Changes to a nanobody against the Obg OCT domain

The starting design was a nanobody modelled against the OCT domain of the GTPase Obg from Desulfitobacterium hafniense. Its CDR2 ran alongside a target strand, while CDR1 and CDR3 rested on a neighboring helix. All structures and binding effects described here were computed, and none was measured.

Target sequence: TQASAPHRFELTREGDFFVVSGKEVEKHVQMTMFDREDGLYRFQNILKAMGIERALLDEGIKVGDKVRIAGIEFEWEE

Starting design: QVQLVETGGGLVQAGGSLRLSCAASGNTDSIEAIGWFRQAPGKQRELVAAIYNKRLKYYADSVKGRFTISRDNTKGSVYLQMNSLKPEDTAVYYCAADVRDPGGRLYEYWGRGTQVTVSS

Here is the predicted structure of the unmutated complex.
């Protein structure tokens, strides 16, 4: 159960995907895909500051698994 | 503080393959994200593939299943393997990287680009 009210995202499983969602992450990902000046920078901040990588590891993500963050598909590596 | 040089572009028939290389030099350990953009004549530059924090690979929908981005952490090089190429993949491909300086500010560096032309 995702009981913490201050959490800035939700992590669920849907089929073969780890799914990360939430209003804040959705805004950042949308802007990242369309704003070339700070696009890569904004997504890095989401991953680090919001604890998304840690949550994925705690849920057992492995190399090659699929992740959907705010509707955008990624592959987990390293 | 980082220089990016793309190689591997060229002319190829539809259905063919090319492998683009992005050679990074300078303080490459400070690269926090790196990716490939492309720009076709008359169109906006678009993100094609990227690696974020060395762990997450992104692909645009138009290239999923055909392109693979990879990174050689030993050399700091990034590659784009492009298979099953289509005429609509024709564009100048640019390597770009976000680098954090010691003061914490992110800078965006770009290569000069390499032309990829896919003939029908």
């Amino acid at each position: 159960t995702q009981a913490s009210a201050p959490h800035r995202f939700e992590l669920t499983r849907e089929g073969d995907f780890f799914v990360v969602s939430g209003k804040e992450v959705e805004k950042h990902v949308q802007m990242t895909m369309f704003d070339r000046e700070d696009g890569l920078y904004r997504f890095q901040n989401i991953l680090k500051a919001m604890g998304i990588e840690r949550a994925l590891l705690d849920e057992g993500i492995k190399v090659g698994d699929k992740v959907r963050i705010a509707g955008i598909e990624f592959e987990w590596e390293e | 503080q980082v220089q990016l040089v793309e190689t591997g572009g060229g002319l190829v028939q539809a259905g063919g393959s090319l492998r683009l290389s992005c050679a990074a030099s300078g303080n490459t350990d400070s690269i926090e994200a790196i990716g490939w953009f492309r720009q076709a004549p008359g169109k906006q530059r678009e993100l094609v593939a990227a690696i974020y924090n060395k762990r997450l690979k992104y692909y645009a929908d138009s290239v999923k299943g055909r392109f693979t981005i990879s990174r050689d952490n030993t050399k700091g090089s990034v590659y784009l393997q492009m298979n099953s190429l289509k005429p609509e993949d024709t564009a100048v491909y640019y390597c770009a990287a976000d680098v954090r300086d010691p003061g914490g500010r992110l800078y965006e560096y770009w290569g000069r680009g390499t032309q990829v032309t896919v003939s029908s």

Residues are numbered sequentially along each chain, not by an antibody convention. Binder Tyr52, Leu56 and Tyr58 covered a hydrophobic target surface that included Leu40, Phe43, Leu47, Ile72, Phe74 and Trp76. Binder Arg55 and Lys57 paired backbone to backbone with target Glu77 and Glu75. On the helix, binder Glu32, Ala33, Asp98 and Leu106 met a patch formed by target Leu40, Tyr41 and Gln44.

Trial 1. L56R changed a CDR2 leucine that lay against target Leu47, Phe74 and Trp76. Grafting it onto the starting design, the first incumbent, loosened the predicted grip, and it was dropped. The variant could not be placed reliably, perhaps because a charge was costly to bury among those nonpolar side chains.

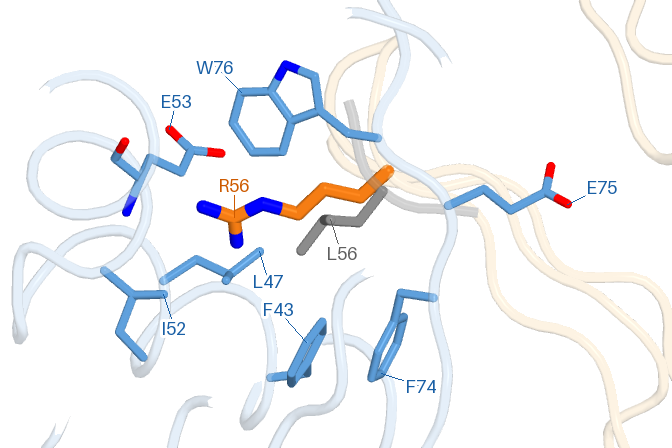
L56R overlaid on the earlier pose near target Leu47, Phe74 and Trp76, with the old side chain gray, the new one orange and target residues blue. Dashes in these pictures mark polar contacts in a single prediction; only those that persist from model to model count as bonds in the text.

Trial 2. E108L replaced a CDR3 glutamate that grazed target Glu37. Relative to the incumbent, predicted binding improved, and the change was kept. Leu108 lightly touched target Glu37 and Leu40, and binder Asp98 gained a hydrogen bond to target Gln44. With so little new packing, relief of repulsion between the glutamates was a plausible cause.

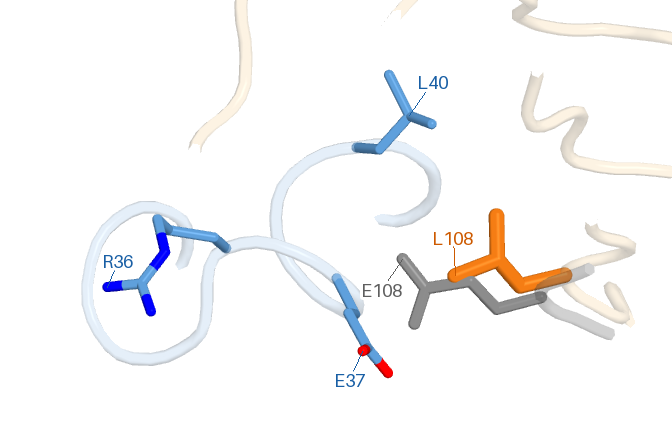
E108L beside target Arg36, Glu37 and Leu40.

Trial 3. Y52H altered the CDR2 tyrosine resting on target Leu40, Phe43 and Phe74. Its effect on computed binding was strongly detrimental, and the incumbent stayed. No dependable pose emerged. The smaller, more polar histidine probably covered this hydrophobic patch poorly.

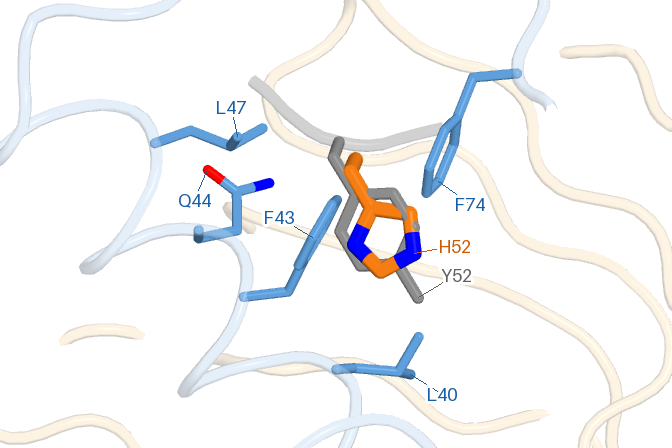
Y52H with target Leu40, Phe43 and Phe74.

Trial 4. Y58L replaced the CDR2 tyrosine lying against target Ile72 and Phe74. Adding it left the predicted grip about the same, and it was not adopted. Leu58 met target Phe34 and Phe74, suggesting that an aliphatic group could substitute for the ring. Elsewhere, hydrogen bonds appeared to the backbone of target Asp35 and Gly39, while binder Asp98 lost its bond to target Gln44.

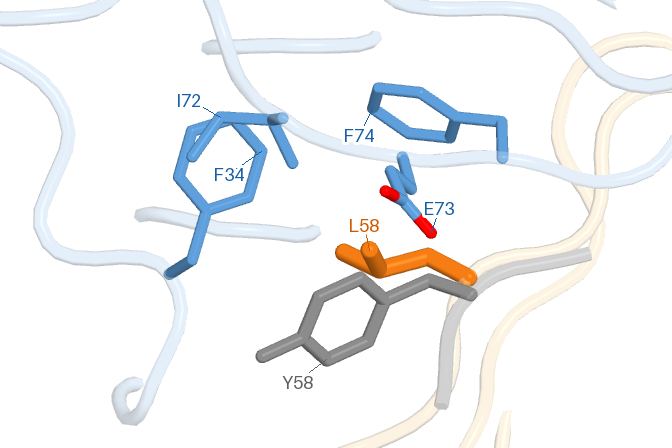
Y58L near target Phe34, Ile72 and Phe74.

Trial 5. D98R reversed the charge of a CDR3 aspartate that contacted target Leu40 and Tyr41 and hydrogen-bonded to target Gln44 and the Tyr41 backbone. Modelled binding deteriorated against the incumbent, which was retained. Arg98 touched target Leu40 and bonded to its backbone but lost the aspartate's hydrogen bonds. It may have been too long for this spot beside the helix.

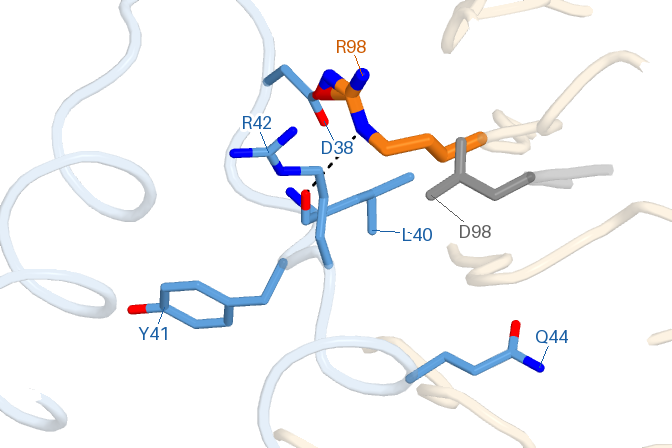
D98R facing target Leu40, Tyr41 and Gln44.

Trial 6. Y58I put isoleucine in place of the CDR2 tyrosine over target Ile72 and Phe74. The predicted effect was severely detrimental, and the change was discarded. The binding pose became uncertain. Since leucine had been tolerated, shape was the likelier problem: isoleucine branches right beside the backbone and may have fitted badly.

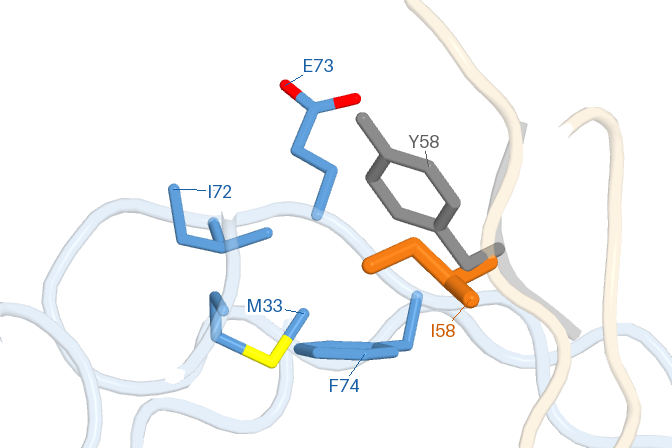
Y58I with target Met33, Ile72 and Phe74.

Trial 7. R55K changed a CDR2 arginine that leaned on target Glu53 and Trp76 and paired with the Glu77 backbone. Introducing it loosened the modelled grip, so arginine stayed. Lys55 kept the pairing and the Trp76 contact, but left target Glu53 and bonded to the Glu78 backbone. Positive charge alone seemed insufficient without arginine's reach and broad, flat tip.

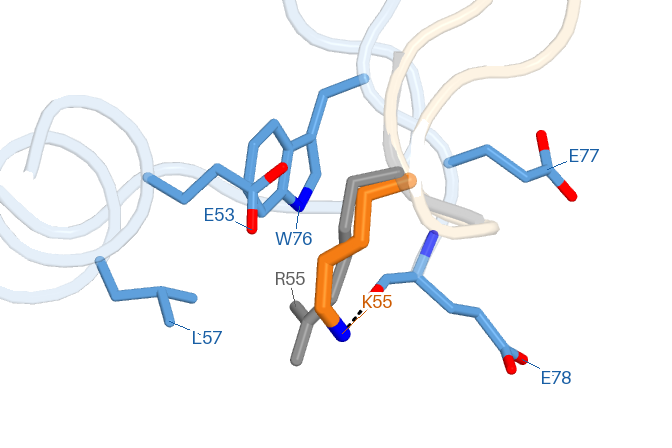
R55K among target Glu53, Trp76, Glu77 and Glu78.

Trial 8. R55D placed an acid where the same arginine met target Glu53, Trp76 and Glu77. Compared with the incumbent, predicted binding deteriorated sharply, and the change was rejected. There was no trustworthy pose to inspect, but aspartate was probably repelled by the target's glutamates and too short to cover its tryptophan.

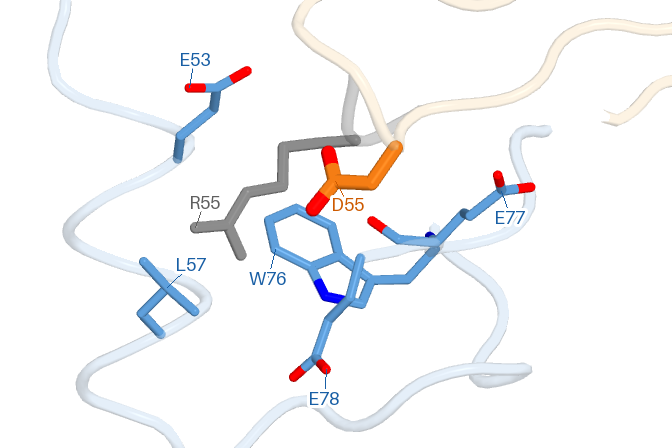
R55D overlaid on the earlier pose near target Glu53, Trp76 and Glu77.

Trial 9. N53R lengthened a CDR2 residue that touched target Gln44 and hydrogen-bonded to target Glu53. Its effect on computed binding was detrimental, and it was set aside. Arg53 formed a salt bridge with target Glu53 but pressed against the positive Lys48 and left Gln44. Those costs may have outweighed the new bridge.

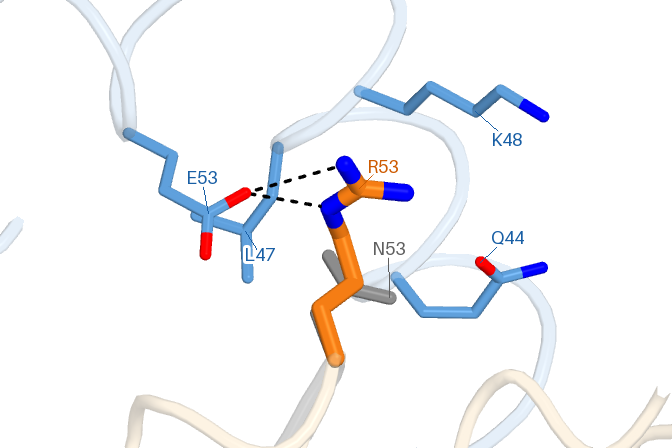
N53R beside target Gln44, Lys48 and Glu53.

Trial 10. N53E made an acid of the same asparagine between target Gln44 and Glu53. Grafting it on left the predicted grip essentially unchanged, and the incumbent stood. The new glutamate hydrogen-bonded to target Gln44 but sat near the like-charged target Glu53, which gained a salt bridge from binder Arg55. Gains and penalties plausibly cancelled.

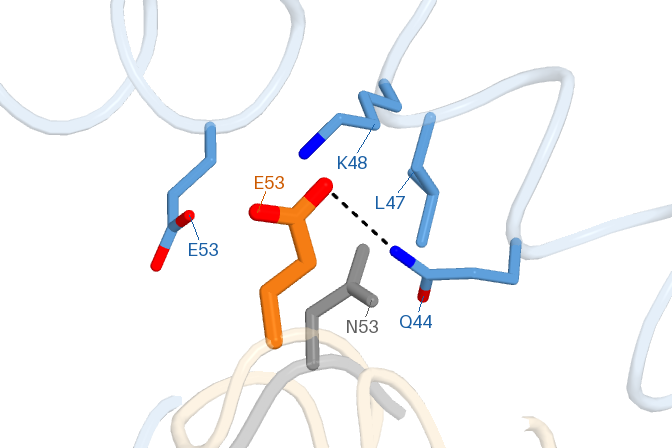
N53E with target Gln44, Lys48 and Glu53.

Trial 11. K57I replaced a CDR2 lysine that paired with the backbone of target Glu75 and formed a salt bridge with Glu77. Relative to the incumbent, modelled binding improved, and the change joined E108L. Ile57 gave up the bridge but kept the pairing and still touched target Glu77. Binder Glu32 gained a hydrogen bond to target Gln44 as binder Asp98 lost its own. Isoleucine's preference for extended backbones may have steadied the paired strand.

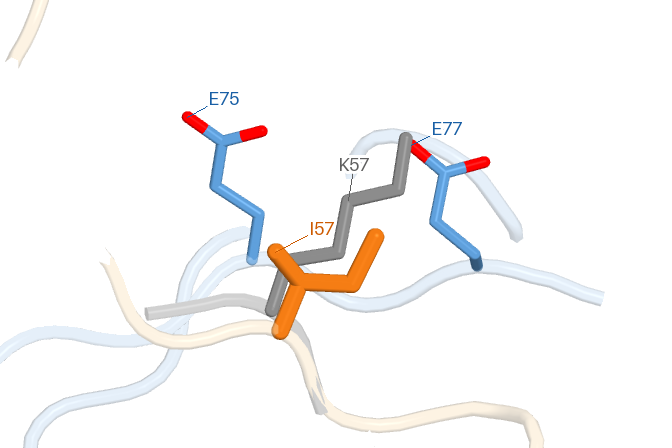
K57I alongside target Glu75 and Glu77.

Trial 12. D98S shortened the CDR3 aspartate, which by then simply rested on target Leu40 and Tyr41. The effect on predicted binding was favorable, and the change was carried forward. Ser98 only brushed target Leu40 and Gln44, but binder Gln44, Tyr52 and Leu108 gained packing against target Arg36, Gly39 and Tyr41, respectively. A small neutral residue probably let the surfaces settle closer.

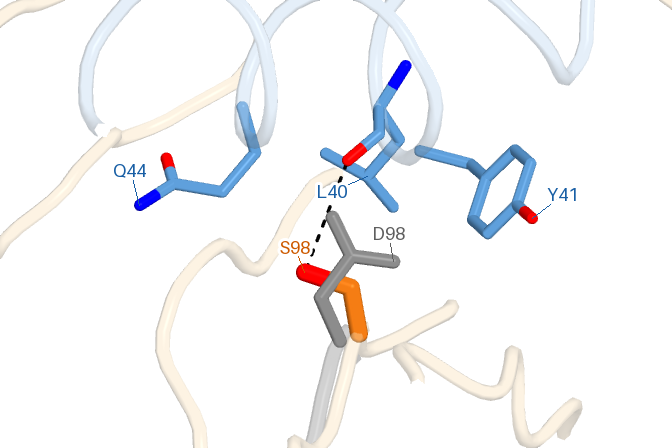
D98S near target Leu40, Tyr41 and Gln44.

Trial 13. G35Q added a side chain to a CDR1 glycine that just reached target Leu40. Building it into the incumbent greatly loosened the computed grip, and glycine stayed. Gln35 made only glancing contact with target Leu40 and Gln44. Despite some gains elsewhere, binder Ala33 lost its packing on both and binder Glu32 its packing on Gln44, suggesting that the bulk displaced CDR1.

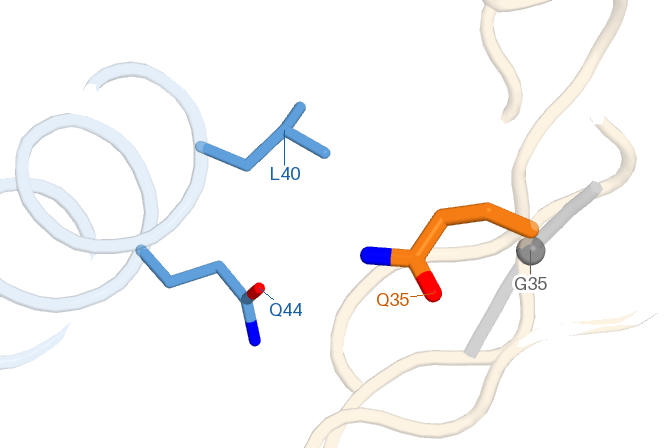
G35Q beside target Leu40 and Gln44.

Trial 14. G35R put arginine at the same glycine next to target Leu40. Predicted binding fell far below the incumbent's, and the change was dropped. No convincing placement was found. As with glutamine, lack of room was the likely cause.

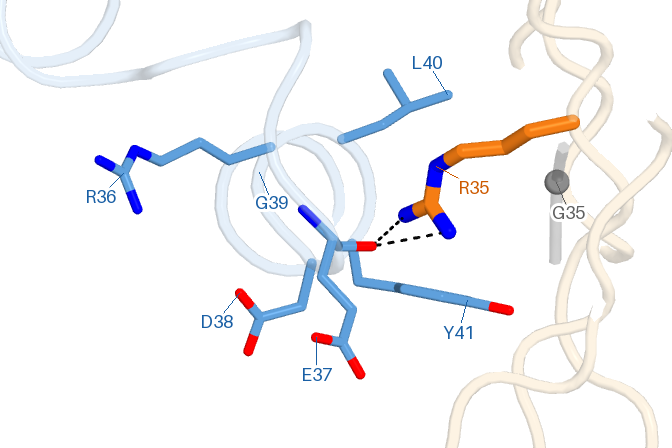
G35R with target Arg36, Glu37 and Leu40.

Trial 15. Y52L replaced the CDR2 tyrosine, which by now hydrogen-bonded to the backbone of target Gly39 and lay against Gly39, Leu40, Phe43, Gln44, Leu47 and Phe74. The modelled effect was strongly detrimental, and tyrosine was retained. Leu52 reached only target Leu40 and Phe74, and binder Glu32 lost its hold on target Gln44 and Lys48. Together with Y52H, this suggested that the site needed tyrosine's full size and perhaps its hydroxyl.

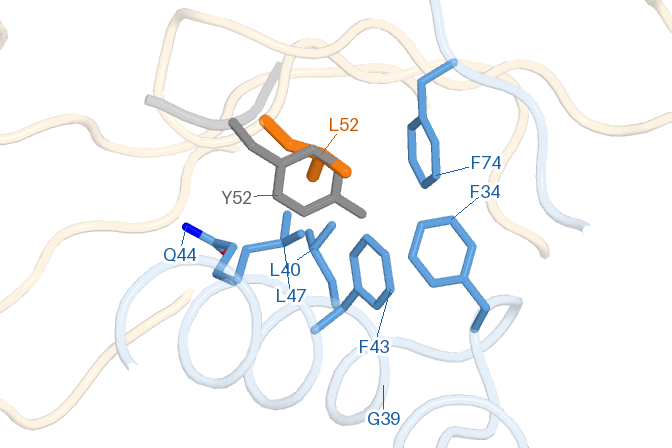
Y52L among target Gly39, Leu40, Phe43 and Phe74.

Trial 16. E32T changed a CDR1 glutamate that hydrogen-bonded to target Gln44 and formed a salt bridge with Lys48. Grafting it onto the incumbent greatly weakened the predicted grip, and it was not kept. Thr32 still touched target Gln44 but made neither polar interaction, and binder Ala33 and Asn53 lost their packing and hydrogen bond to that residue, respectively. Threonine probably lacked the reach and charge to anchor the loop.

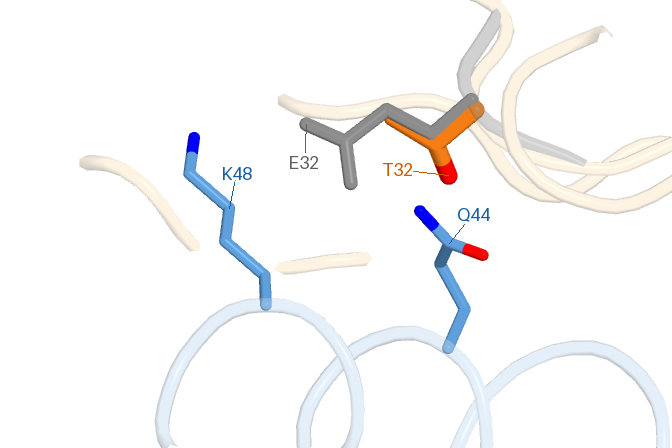
E32T facing target Gln44 and Lys48.

The best design came from trial 12 and carried E108L, K57I and D98S. Its predicted binding was far better than that of the starting design, although confidence in the modelled interface was only moderate.

Final design: QVQLVETGGGLVQAGGSLRLSCAASGNTDSIEAIGWFRQAPGKQRELVAAIYNKRLIYYADSVKGRFTISRDNTKGSVYLQMNSLKPEDTAVYYCAASVRDPGGRLYLYWGRGTQVTVSS

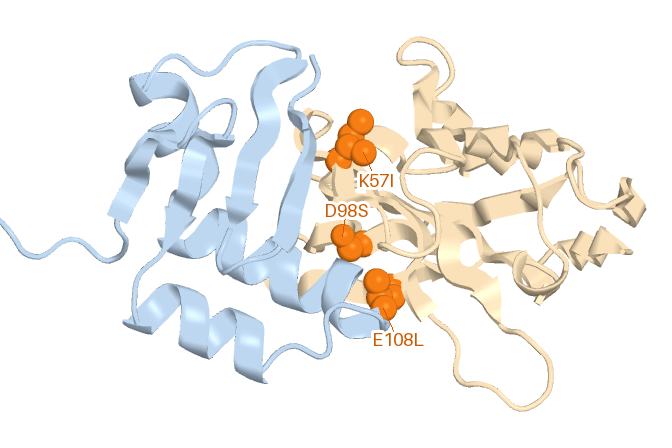
The final complex, with the target pale blue, the binder pale orange and the side chains changed by K57I, D98S and E108L as orange spheres.

The predictions favored a binder that covered the target's hydrophobic surface around Phe74 with tyrosine at binder position 52, a nonpolar residue such as leucine at 56, and tyrosine or leucine at 58. They also favored backbone pairing with target Glu75 and Glu77, with arginine at binder position 55 and isoleucine at 57. Against the helix, they preferred binder Glu32 reaching target Gln44 and Lys48, with glycine at binder position 35, a small neutral residue at 98 and leucine rather than glutamate at 108. Binder position 53 accepted asparagine or glutamate. The binder changes they disfavored were bulk at 35, arginine at 53, 56 or 98, smaller side chains at 32 or 52, isoleucine at 58, and lysine or especially aspartate at 55.